Student: What is the target, and where does the nanobody sit?

Tutor: It is a DUF2249 domain-containing protein from Oceanospirillaceae, possibly just one domain. The site is mostly helical, with an adjoining loop and a bit of strand. Structures and binding effects here are all computed, not measured.

Student: The target sequence is: MPQLVHIDVSELEPPEPMATVLKSLQQLESDAALRVYHRRQPFPLFKLLDEMGYAYHCIELNYSEFAIYIWLKNEESLHDFCYQAANQELAS

The starting nanobody, numbered sequentially rather than by an antibody scheme, is: QVQLQESGGGLVQAGGSLRLSCAASGNTFAFDNMGWYRQAPGKEREFVAAIFPLDFTIYADSVKGRFTISRDNAKNTVYLQMNSLKPEDTAVYYCASLEYDYWGQGTQVTVSS

Predicted structure:
Amino acid sequence: MPQLVHIDVSELEPPEPMATVLKSLQQLESDAALRVYHRRQPFPLFKLLDEMGYAYHCIELNYSEFAIYIWLKNEESLHDFCYQAANQELAS
Amino acid sequence: QVQLQESGGGLVQAGGSLRLSCAASGNTFAFDNMGWYRQAPGKEREFVAAIFPLDFTIYADSVKGRFTISRDNAKNTVYLQMNSLKPEDTAVYYCASLEYDYWGQGTQVTVSS
């Protein structure tokens, strides 16, 4: 089963959320995914993730509460894993 | 208002080195998350390197071990040291503020074989 690593950047201010996410991704195993809890949609981060070869899926949990699932684009099994995890999170 | 000005580009032979500079002026908070991009003719702009507070850096796989991003906060300047240059590194290099979508006008780097 793929590993899902969780971090919470919701109380951080720029530039810390972007830097924290990227630092966590550098330490992540290629067959693992990262789940980020954030207080907004970080569009600058999304742009950079795409440029670096990461896929992401952002869901809104509540007002100003977002979960962002991030994985390497070329790890096909992680796509379904992350979408399943996100759907389960939205159902709870 | 932020302005970014690249310099240091030029013509260099393969295996050579160049150092690019990006001087920033305006609101200094925009300079915490800074990056370098490049665009070759007919290709999409691609990420090269980024630098964050406390000198945390990241690099595209194609430049790891050859390029080093750094900065001098006293001068509001970001640098890209490019070593072991290859013809594939030929591009216009852009400095950017990653949080606020500010871009320089670019500096040409040409690596001849």

What does the binder swap I58->R do?

Tutor: Predicted affinity falls sharply. I58, in CDR2, rests against the target's L22 and M52, while the arginine variant has no reliable pose. Putting a charge beside those greasy side chains may be costly in this design.

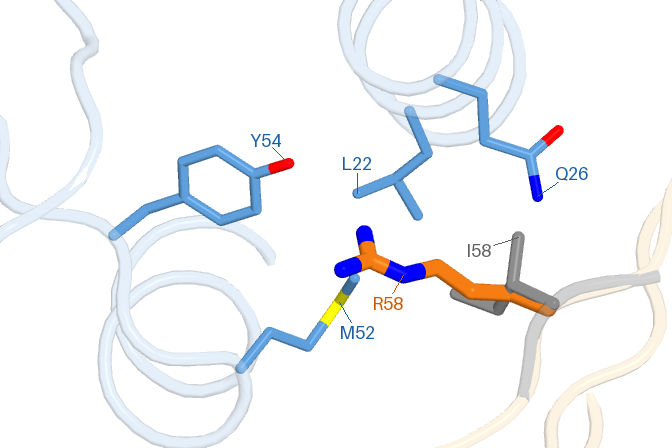
I58->R laid onto the earlier pose near target L22, Q26, M52 and Y54, with the old side chain gray, the new orange and target residues blue. These views use one predicted model apiece and draw its polar contacts as dashes; only those that persist from model to model count as bonds in the text.

Student: What about F56->L/D101->Y?

Tutor: That candidate ranks lower. F56 in CDR2 covers the target's L22, K23 and Q26, and D101 in CDR3 forms a salt bridge with its K47. The variant's placement is uncertain, and either swap could be responsible.

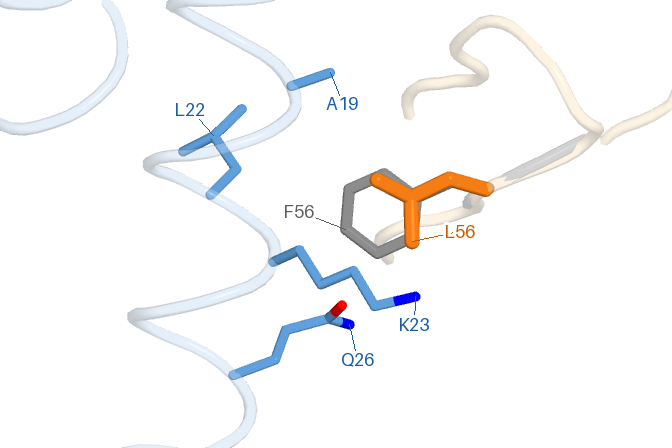
F56->L beside target A19, L22, K23 and Q26.

Student: And L54->E/T57->M?

Tutor: Predicted binding is stronger, so this becomes the baseline. The contacts don't explain why: in CDR2, position 54 makes no lasting contact before or after, and 57 only grazes the target's Q26 either way. Neither swap can be credited alone.

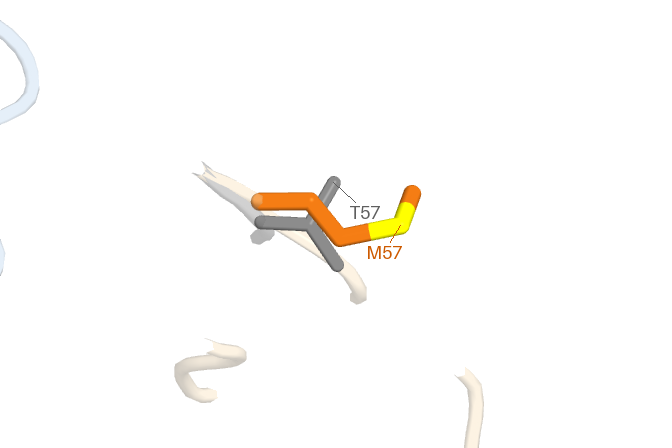
T57->M, with no target residue close enough to draw.

Student: How does F56->T fare?

Tutor: It is expected to be a much weaker binder. The ring spans the target's L22, K23 and Q26, whereas threonine just brushes K23. It is probably too short to cover that surface.

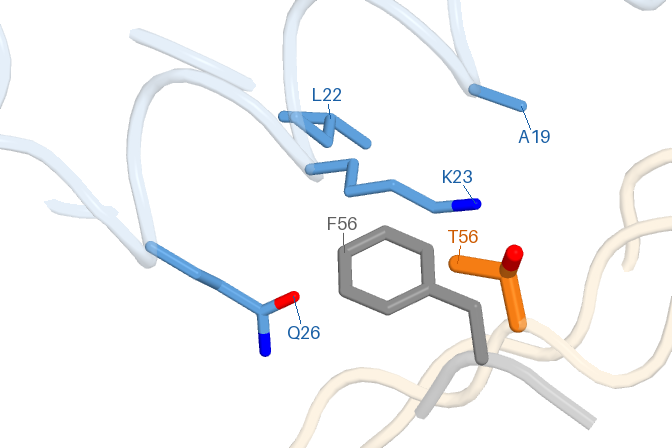
F56->T with target A19, L22, K23 and Q26.

Student: What happens with L98->V in CDR3?

Tutor: Predicted affinity falls. Leucine lightly touches the target's M18, P44 and L48. Valine settles against M18, but binder N33 loses M18 and binder I58 loses L22, suggesting that the shorter, branched side chain shifts the fit.

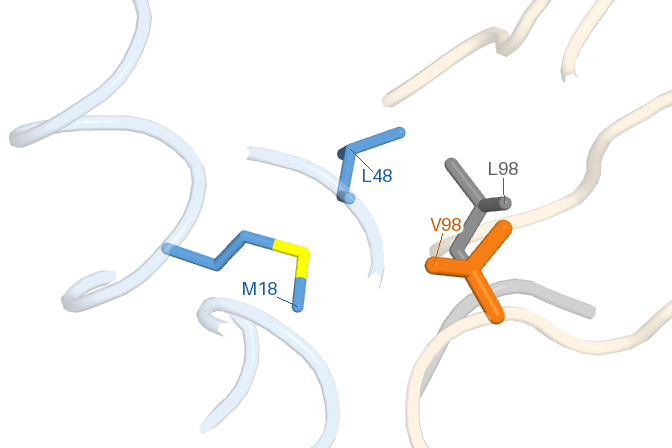
L98->V near target M18 and L48.

Student: And N33->M in CDR1?

Tutor: The swap is computed to be strongly unfavorable. Asparagine lies against the target's P15 and M18 and hydrogen-bonds to the P15 backbone. Methionine keeps both neighbors but not the bond, and binder E99 loses the target's P14. The longer chain may crowd this spot.

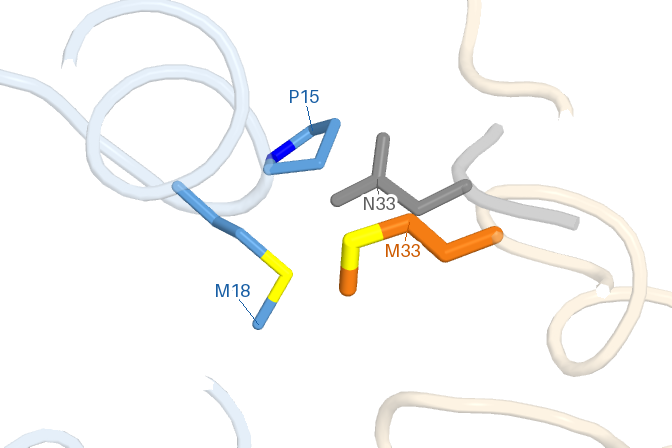
N33->M beside target P15 and M18.

Student: What does F56->L/L98->Y give?

Tutor: A candidate that ranks far lower. It replaces the ring over the target's L22, K23 and Q26 and adds bulk near M18, P44 and L48. No dependable pose emerges, and the two effects can't be separated.

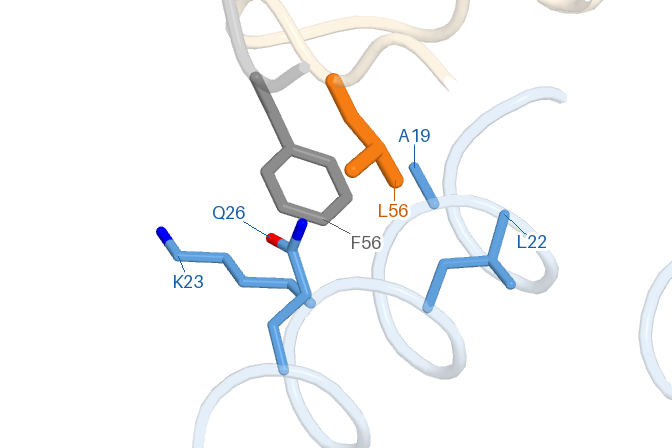
F56->L near target A19, L22, K23 and Q26.

Student: How about N33->S?

Tutor: Predicted affinity is about unchanged, so the baseline stays. Serine keeps the target's P15 but loses M18 and the hydrogen bond, while binder F56 gains A19 and binder E99 gains P15. That bond seems dispensable when the replacement is small.

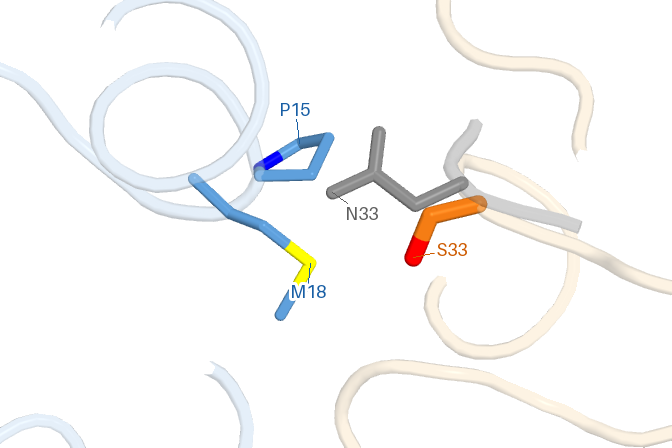
N33->S with target P15 and M18.

Student: What does I58->R do on the current baseline?

Tutor: Here predicted affinity rises, and the swap is carried forward. Where isoleucine touches the target's L22 and M52, arginine lies along Q26 and M52 and hydrogen-bonds to Y54 and the L22 backbone. Binder L98 also gains the target's L48. Arginine suits such a spot, with a greasy stem and a polar tip. Only L54->E/T57->M distinguishes this from the first candidate, so context seems to matter, though the contacts don't show how.

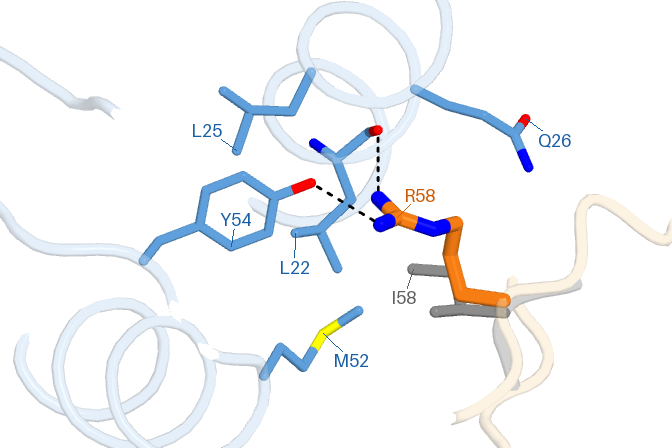
I58->R among target L22, L25, Q26, M52 and Y54.

Student: And N33->M with that arginine in place?

Tutor: Predicted binding is again much weaker. Asparagine's contacts with the target's P15 and M18 give way to an uncertain pose, consistent with limited room.

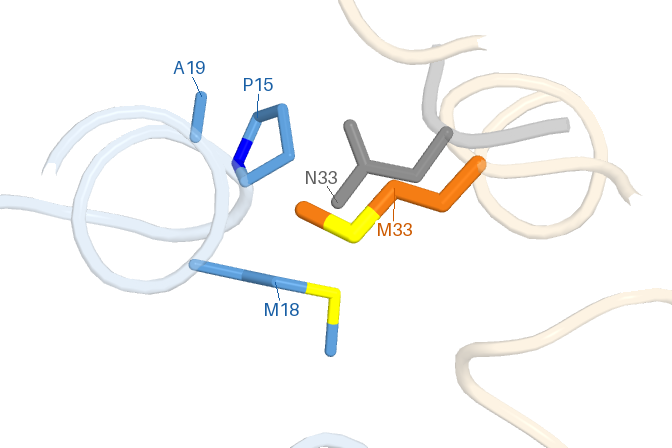
N33->M near target P15, M18 and A19.

Student: What about N33->D?

Tutor: It ranks far lower, and the complex can't be modelled with confidence. Aspartate is about asparagine's size, but can't donate a hydrogen bond to the target's P15 backbone. Since serine manages without that bond, a negative charge beside P15 and M18 is the likelier problem.

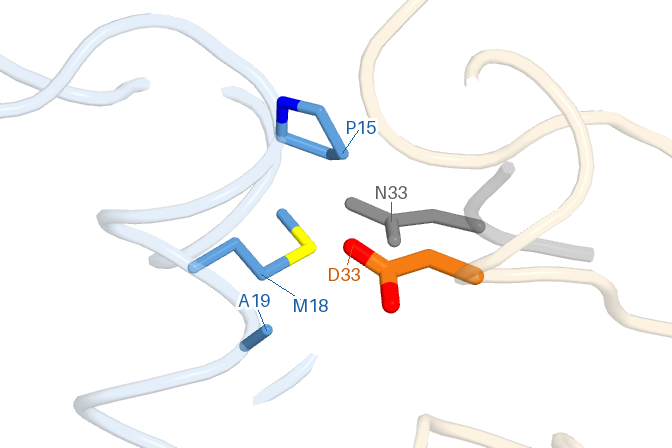
N33->D beside target P15, M18 and A19.

Student: How does P53->Y in CDR2 fare?

Tutor: The swap is computed to be favorable and joins the baseline. Proline only skims the target's P15, E16 and A19. Tyrosine leans on P15 and E16 and hydrogen-bonds to E16. Binder E99 gains the target's M18, though N33 loses its packing against P15. Aromatic rings pair well with proline, which may contribute.

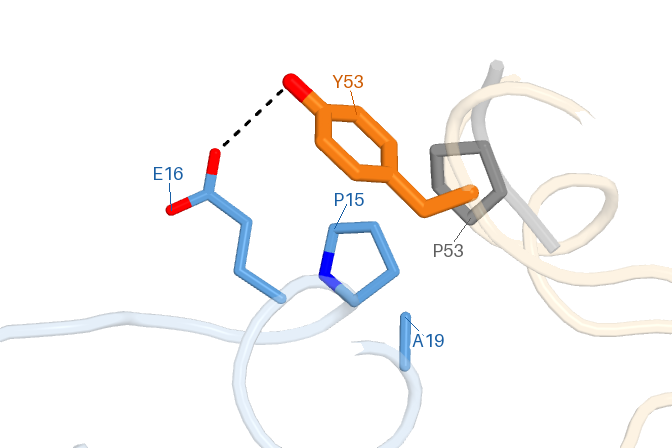
P53->Y with target P15, E16 and A19.

Student: And L98->Y by itself?

Tutor: Predicted affinity falls steeply. Leucine now nestles against the target's M18 and L48, while tyrosine yields no trustworthy pose. Together with the valine result, this suggests a space that fits leucine's size and shape.

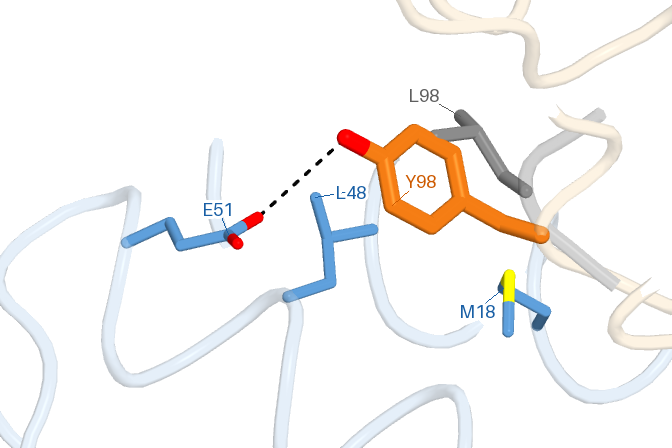
L98->Y near target M18, L48 and E51.

Student: What does Y100->W in CDR3 do?

Tutor: It ranks about level and isn't kept. Tyrosine just grazes the target's P14 and tryptophan makes no persistent contact, so this position seems peripheral.

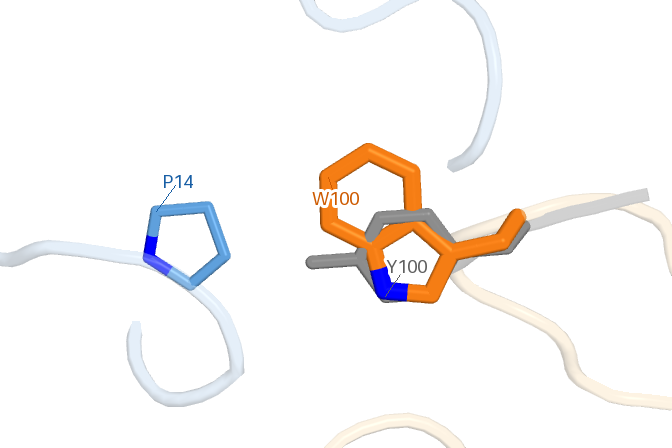
Y100->W near target P14.

Student: And F52->P/Y53->L?

Tutor: That candidate is expected to be a far weaker binder, and its pose is unresolved. F52 covers the target's M18, A19, L22 and L48, and Y53 engages P15 and E16. Both rings go, and proline may distort CDR2, but neither swap is isolated.

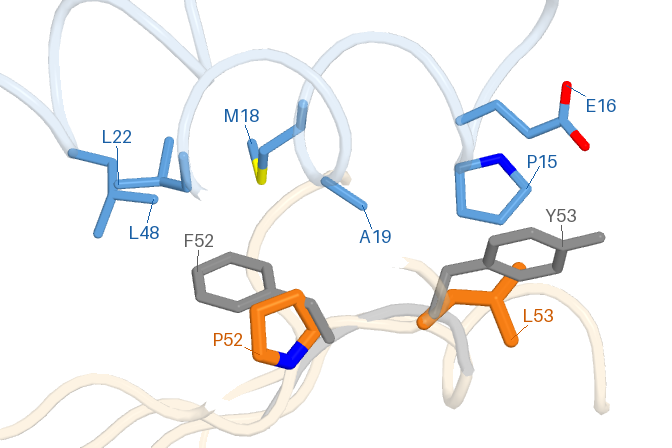
F52->P/Y53->L laid onto the earlier pose, with target P15, E16, M18, A19, L22 and L48.

Student: What about Y53->W?

Tutor: Predicted binding is much the same, so tyrosine stays. Tryptophan keeps the contacts with the target's P15 and E16 without the hydrogen bond, suggesting that a broad ring matters more than the hydroxyl.

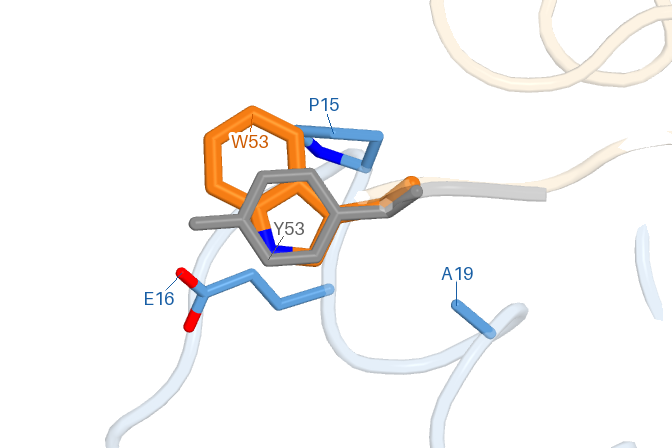
Y53->W beside target P15, E16 and A19.

Student: Which design is best overall?

Tutor: The one carrying P53->Y/L54->E/T57->M/I58->R, which ranks far higher than the start and has a confidently modelled interface.

Its sequence is: QVQLQESGGGLVQAGGSLRLSCAASGNTFAFDNMGWYRQAPGKEREFVAAIFYEDFMRYADSVKGRFTISRDNAKNTVYLQMNSLKPEDTAVYYCASLEYDYWGQGTQVTVSS

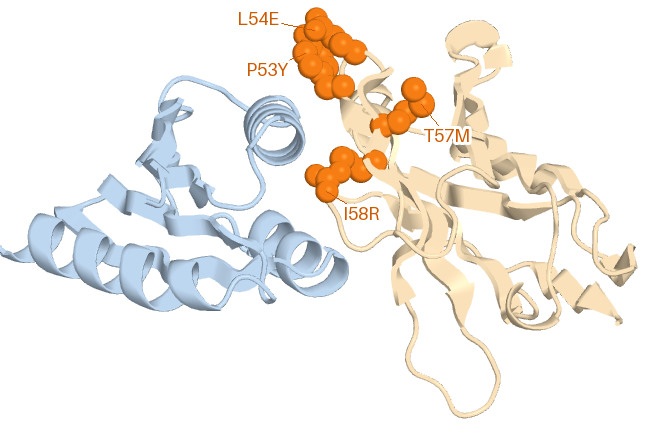
The final complex, target pale blue and binder pale orange, with side chains that differ from the start as orange spheres.

Student: So what does this target want from a binder?

Tutor: The predictions favor hydrophobic cover over the target's M18, A19, L22, L48 and M52, with hydrogen bonds around it. Binder F52, F56 and L98 supply that cover along with framework F47, while framework Y37 hydrogen-bonds to the target's E51. Neither framework residue is varied, and F52 changes only in a pair.

On the binder, they favor a large aromatic at 53, phenylalanine at 56, leucine at 98 and a small, uncharged polar residue at 33. Arginine at 58 is favored only alongside E54 and M57, whose backbone hydrogen-bonds to the target's Q26 in the final model. They argue against shrinking 56, putting valine or tyrosine at 98, or adding length or negative charge at 33.